# Reading a minibinder's interface with an MxaD family protein

Target, an MxaD family protein from a Methylocystaceae bacterium: MMCAKFFKKLVVAVMLLTPPCAAFAAHGASPLKVVEEIRVDAPIEKVWAVVDDFAHPVSTYSVERIETSGNNVPDQAERRLFLKDGVTITEVLTKRDGERFMIGVHRKTDNIQLLPAVNYTSLITLRPVDQGHSVIEWKARFYRGYPNNNPPPELNDDVAVAAVKKLIIGELAALKNYIEKLAGR

Starting binder, 64 residues: MTKEEIEFLEKIYFEMHKKLNKMYDQLDEMPESNPKYKKAKKILEELDEINYNLYKKLEEAKNE

Structure prediction before any mutation:
Amino acid sequence: MMCAKFFKKLVVAVMLLTPPCAAFAAHGASPLKVVEEIRVDAPIEKVWAVVDDFAHPVSTYSVERIETSGNNVPDQAERRLFLKDGVTITEVLTKRDGERFMIGVHRKTDNIQLLPAVNYTSLITLRPVDQGHSVIEWKARFYRGYPNNNPPPELNDDVAVAAVKKLIIGELAALKNYIEKLAGR
Amino acid sequence: MTKEEIEFLEKIYFEMHKKLNKMYDQLDEMPESNPKYKKAKKILEELDEINYNLYKKLEEAKNE
Repeated sequence: MMCAKFFKKLVVAVMLLTPPCAAFAAHGASPLKVVEEIRVDAPIEKVWAVVDDFAHPVSTYSVERIETSGNNVPDQAERRLFLKDGVTITEVLTKRDGERFMIGVHRKTDNIQLLPAVNYTSLITLRPVDQGHSVIEWKARFYRGYPNNNPPPELNDDVAVAAVKKLIIGELAALKNYIEKLAGR
Repeated sequence: MTKEEIEFLEKIYFEMHKKLNKMYDQLDEMPESNPKYKKAKKILEELDEINYNLYKKLEEAKNE
């Protein structure tokens, strides 16, 4: 639970640093959020071991090879996924909290043909159901793939939300399948 | 912009991006029924827009 004193300090600091109200009215794309989850028939420790392994992600992309650096250290660890079609995805580890079972990842490469969204950041959180069952929650924050007002239909907010939702549902299903096979399920 | 200026500003952008995401996560713990929720969300979104505009300028500069 966030402390009321801390939140008050956050709100006051943000208000003091923000520009006048007229500046608030002048912006393009709005930040978007998608949250999905899946139940996994495995103990939370086994789920964490898979998700925490930044160098060996379970992915729905057609990954040919992976280059990594930074030894699982937040803000230092990067991974570059080389896809079979010559496209690359570069991601940085932004949060690794083994006590709260949280992994944060930011995608540094924007490719609207691959995903019609930009500035894509994800936070994976695990929760136990019981000793043999867990939930993986995947939250993503992003913008539509067209930064200014009046996006074309193929790059509007609805397209971005649908594409990210499809990606996350697929990624969660892949994680579930992989983890449950490891656990003999 | 020079390569050094781009690299410096990319670090600033990324540090701000991480702080904004942390603030959004804190906001997510706040009930939406809290009367300050909408105002806090709006302020964070305006700060996020400023940082996103920096991101766009950096992408333009790298492509020259």

The site spans target strands carrying K33, T94, H106, T121, K139, R141 and Y143, and loops carrying P31, D75, K108, N119 and P147. The binder meets it with two helices. All structures and effects on binding here come from a computer model's assessment of the interface, not from measurement. Each candidate is built from and compared with the template, the best design so far.

## Both helices against the strands and loops

Q: The first candidate combines H17->Y, L27->E, I43->N and Y52->F. How does it fare?

A: The predicted outcome is essentially unchanged, and the template stays. In the template, binder H17 hydrogen-bonds to target H106 and T121, and binder Y52 lies against target V118, Y143 and P147. The candidate cannot be placed reliably, so its contacts offer no explanation.

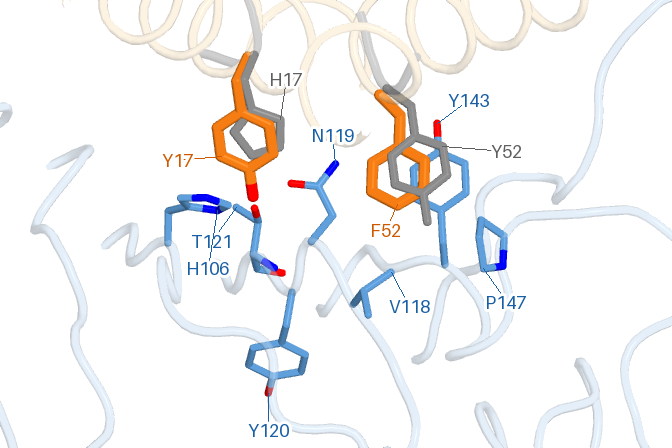
Y52->F and H17->Y are overlaid on the earlier pose near target H106, T121 and Y143, with old side chains gray, new ones orange and target residues blue. The close-ups each come from a single predicted structure, whose polar contacts are dashed; the text goes by what most predictions agree on, which may be fewer bonds.

Q: What do Y13->Q and K56->L do together?

A: The modelled interaction gets stronger, and both enter the template. Binder position 13 gives up its hydrogen bond to target N119, while L56 keeps the contact with target P147, a nonpolar ring that plausibly suits leucine. The pose shifts, and binder D48 gains contact with target P31 and a backbone hydrogen bond with target Y143. Neither replacement can take sole credit.

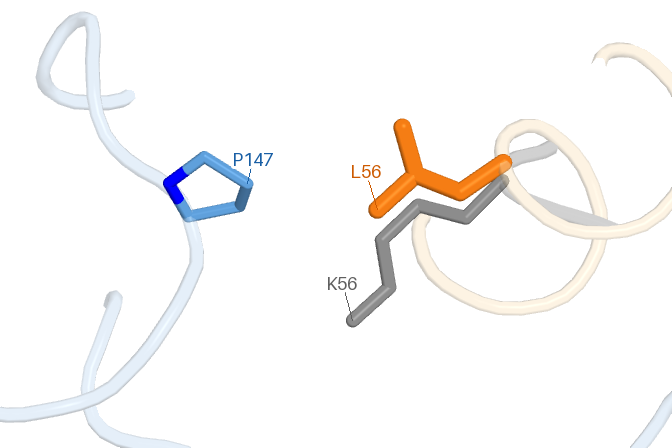
K56->L is shown beside target P147, with the old binder overlaid on the new pose.

Q: What follows from D28->E, in helix 1?

A: It is computed to be strongly unfavorable and is dropped. Binder D28 forms salt bridges with target K33, K139 and R141. Glutamate keeps the charge and adds a carbon, but the resulting pose is too uncertain to show what changes.

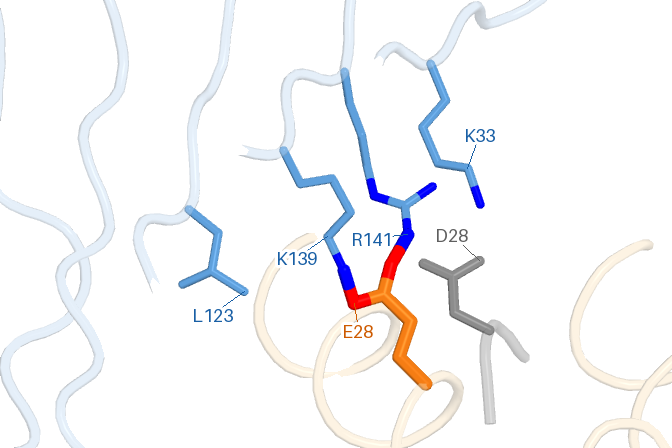
D28->E is shown with target K33, K139 and R141.

Q: How does a candidate with H17->R, Y24->F, I50->V and N51->H compare?

A: The modelled interface improves, and all four are carried forward. Binder position 17 trades hydrogen bonds with target H106 and T121 for one with target N119. Binder H51 rests against and hydrogen-bonds to target Y143, where asparagine had no steady partner. Binder F24 still lies against target R141, while V50 loses touch with the target. As the pose shifts, binder N21 bonds to target T121 and binder D25 pairs with target R141. The individual contributions cannot be separated.

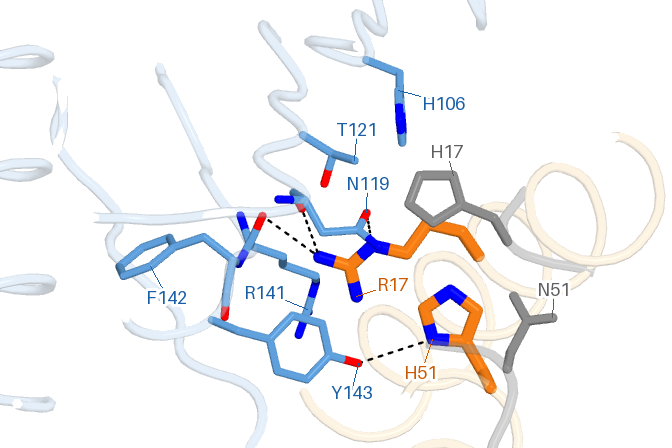
H17->R and N51->H are shown with target N119, T121 and Y143.

## Helix 1 and its surroundings

Q: What happens with R17->K plus D28->E?

A: The pair is predicted to diminish binding sharply, so the template stands. Binder K17 touches target N119 and T121 but lacks arginine's hydrogen bond to N119. Binder E28 keeps the salt bridges, while binder H51 loses its hold on target Y143.

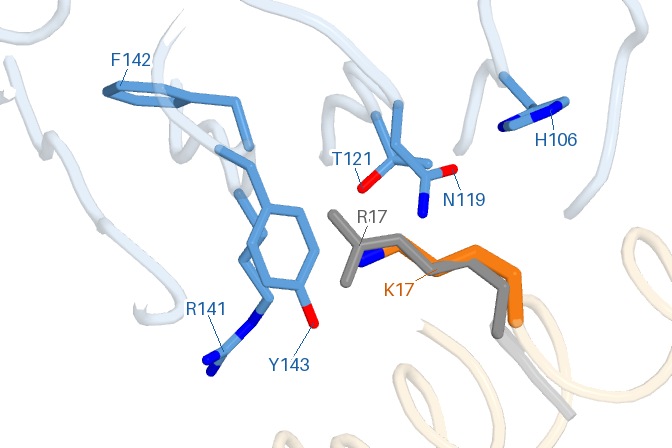
R17->K is shown with target N119, T121, R141 and Y143.

Q: And D28->E alone, on this template?

A: The modelled interaction gets weaker, and D28 stays. The salt bridges survive, but binder R17 loses its bond to target N119 and binder F14 leaves target D75. The longer side chain may nudge the helix. Since the preceding candidate suffers more, R17->K probably carries a cost of its own.

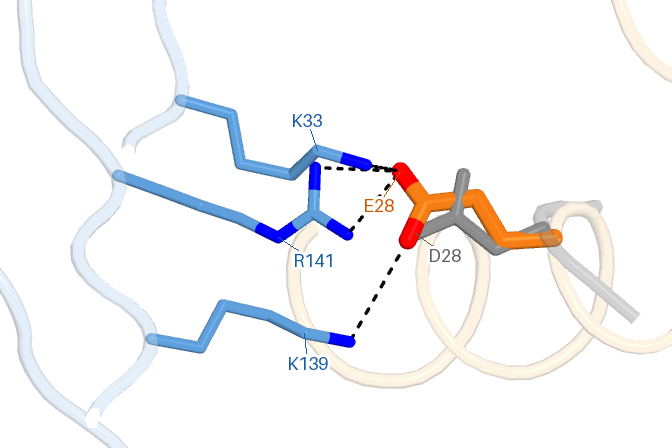
D28->E is shown among target K33, K139 and R141.

Q: What is the effect of L9->M with V50->F?

A: The modelled interface deteriorates, and neither is kept. Neither binder position had a steady partner; now M9 only grazes target L17, and F50 still has none. Binder F14 loses contact with target D75, but these small changes do not clearly explain the result.

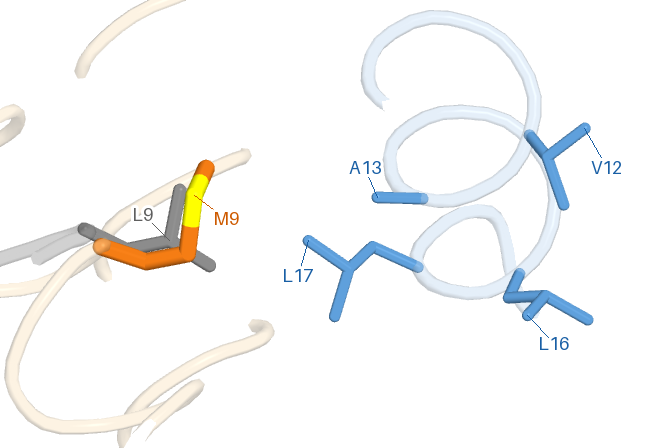
L9->M is shown near target V12, A13, L16 and L17.

Q: How does F14->I fare?

A: It is predicted to boost binding greatly and joins the template. Binder F14 lay across target D75, V92, T94 and H106, whereas I14 sits against target H106 and K108. Binder E10 gains a salt bridge with target K108, and binder K18 a hydrogen bond to the backbone of target T94. A compact, branched hydrophobic group may let the helix settle where its polar neighbors can pair.

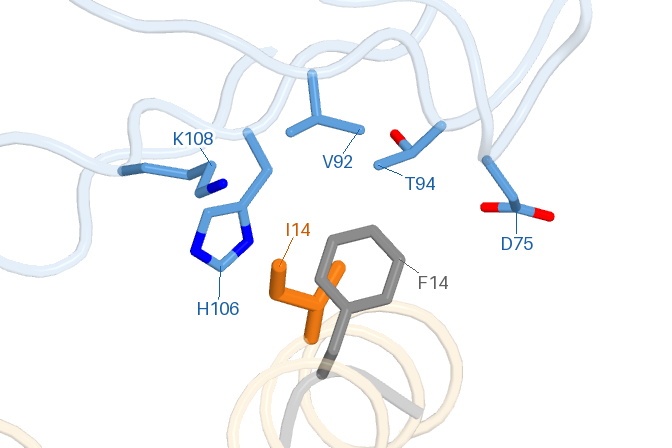
F14->I is shown with target D75, T94, H106 and K108.

Q: What comes of I14->T, K18->H, N21->H and E49->I?

A: The combination is computed to be highly unfavorable and is discarded. The pose shifts, and the smaller, more polar binder T14 has no steady contact. Binder H18 still touches target T94 but loses the backbone bond and the salt bridge to target D75. Binder H21 touches target T121 without asparagine's hydrogen bond, and position 49 stays peripheral. Any of these losses could contribute.

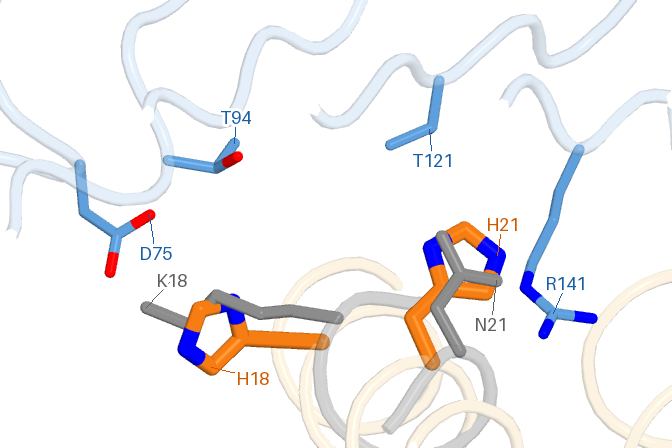
K18->H and N21->H are shown with target D75, T94, T121 and R141.

Q: What does R17->L do?

A: The modelled interaction gets much weaker, so arginine remains. In this template, binder R17 lies against target H106, T121, R141 and Y143, hydrogen-bonding to N119, Y143 and the backbone at N119 and R141. Leucine retains only the H106 contact. It lacks the reach and hydrogen-bond donors that this spot appears to reward.

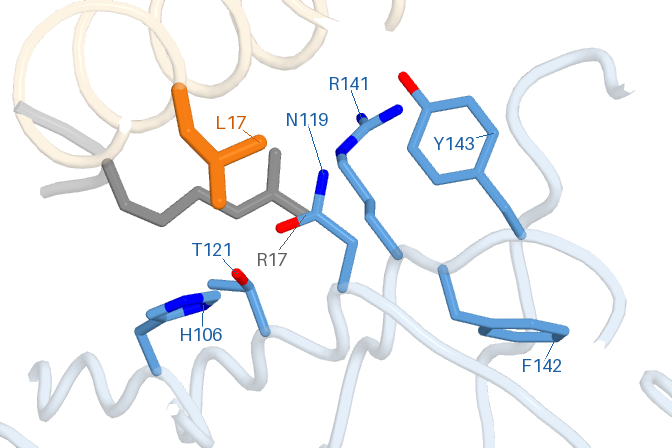
R17->L is shown with target H106, N119, T121, R141 and Y143.

## Helix 2 and the target's loops

Q: How does D28->E fare alongside D48->N?

A: The computed result is about even, and the template is retained. Binder E28 keeps the salt bridges to target K33 and R141. Binder N48 keeps the hydrogen bond to target Y143 but loses the close fit against it and target P31, and binder R17 loses its bonds to target N119. The contacts do not explain why the pair is tolerated.

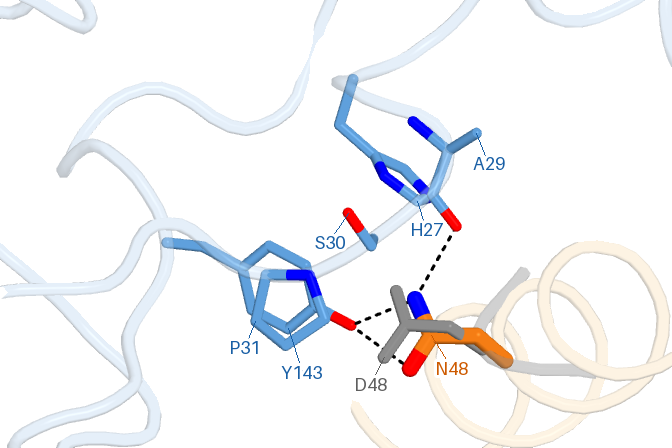
D48->N is shown with target P31 and Y143.

Q: What about N63->A, at the end of helix 2?

A: Predicted binding holds level, and the replacement is not adopted. Neither side chain has a steady contact with the target, which fits the result.

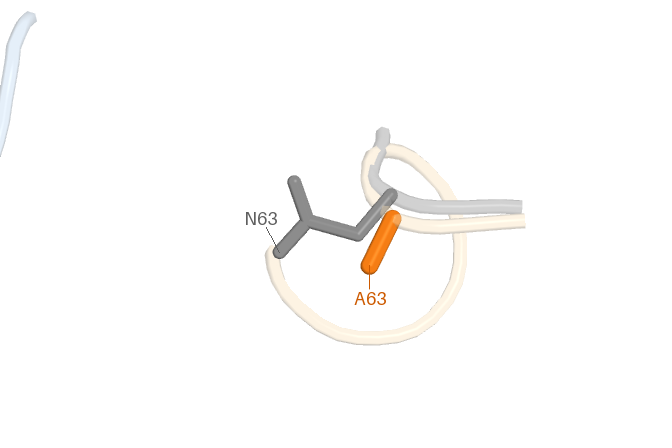
N63->A is shown with no target residue close enough to draw.

Q: What is the result of N53->H?

A: The modelled interface is much the same, so N53 stays. Asparagine brushes target H27 and histidine brushes target A25, while binder Y52 gains contact with target G28. Position 53 seems marginal to the interface.

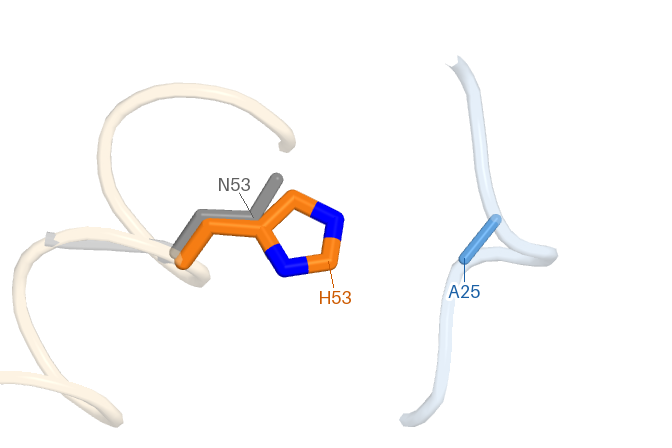
N53->H is shown near target A25, with the old binder overlaid on the new pose.

## Helix 1 across the strands

Q: What happens when Q13->Y restores the starting residue?

A: It is predicted to diminish binding greatly and is set aside. Binder Q13 only skims target H106 and N119, whereas tyrosine hydrogen-bonds to both. However, binder R17 loses its bonds to N119, and binder I14 its contact with H106. The ring may compete with neighbors whose contacts matter more.

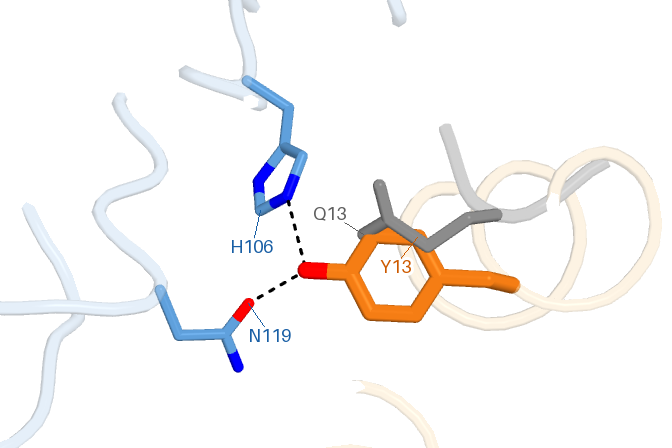
Q13->Y is shown with target H106 and N119.

Q: How do K18->Y and N53->I fare together?

A: The modelled interface deteriorates severely, and the template stands. Binder Y18 lies against target K95, giving up lysine's salt bridge to target D75 and bond to the T94 backbone. Binder I53 meets target F24, but binder R17 loses bonds to target N119 and R141. The lost charge is a plausible cause, though K18->Y is not isolated.

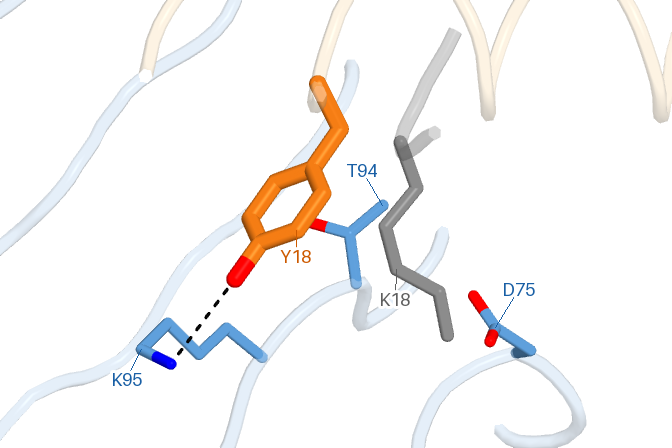
K18->Y is shown with target D75, T94 and K95.

Q: What does N21->S do?

A: It is computed to be very unfavorable and is not kept. Binder N21 hydrogen-bonds to target T121 and rests against target R141, while the shorter serine hardly reaches either. Binder R17 also loses contacts with target H106, N119 and Y143, suggesting that asparagine helps hold the arginine in place.

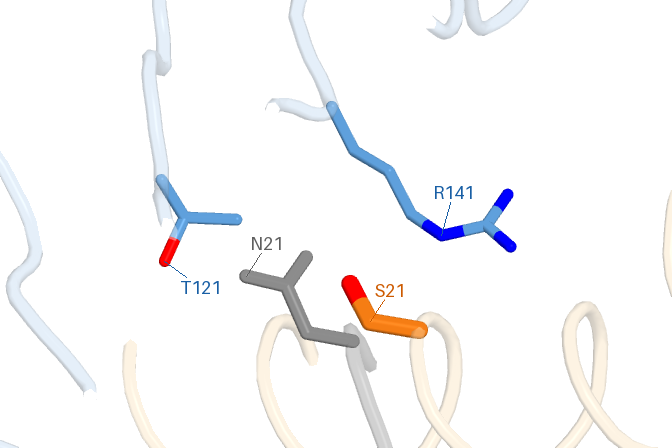
N21->S is shown with target T121 and R141.

## The whole interface

The best design carries Y13->Q, F14->I, H17->R, Y24->F, I50->V, N51->H and K56->L. Its interface is confidently modelled and predicted to be much stronger than the starting one.

Final binder: MTKEEIEFLEKIQIEMRKKLNKMFDQLDEMPESNPKYKKAKKILEELDEVHYNLYLKLEEAKNE

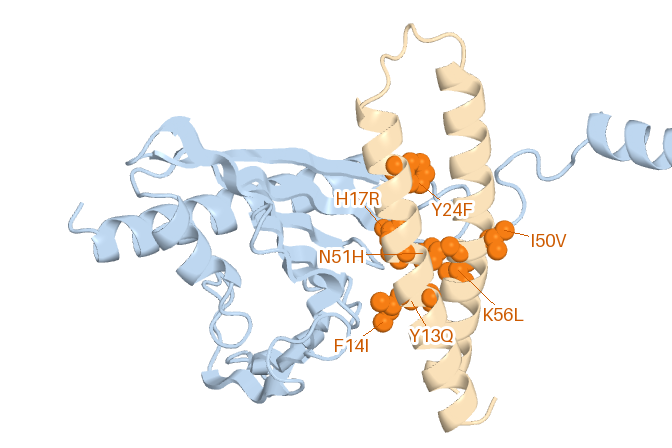
The final complex shows the target in pale blue, the binder in pale orange and the side chains that differ from the start as orange spheres.

On helix 1, the predictions favor arginine at 17, bonding to target N119, R141 and Y143, with asparagine at 21 reaching target T121. They favor compact, hydrophobic isoleucine at 14 against target H106 and K108. Complementary charges flank this center: binder E10 meets target K108, binder K18 meets target D75, and binder D25 and D28 meet the target's K33, K139 and R141 cluster.

On helix 2, binder D48, H51 and Y52 surround target Y143 with hydrogen-bonding groups and rings, while binder L56 offers a nonpolar surface to target P147. These preferences are less certain, since those positions change only in combinations.

The predictions argue against tyrosine at 13, phenylalanine at 14, leucine or lysine at 17, serine at 21, and probably losing the charge at 18. Glutamate at 28 is disfavored on its own. Above all, they discourage replacements that disturb binder R17's hydrogen bonds, even when those replacements add contacts of their own.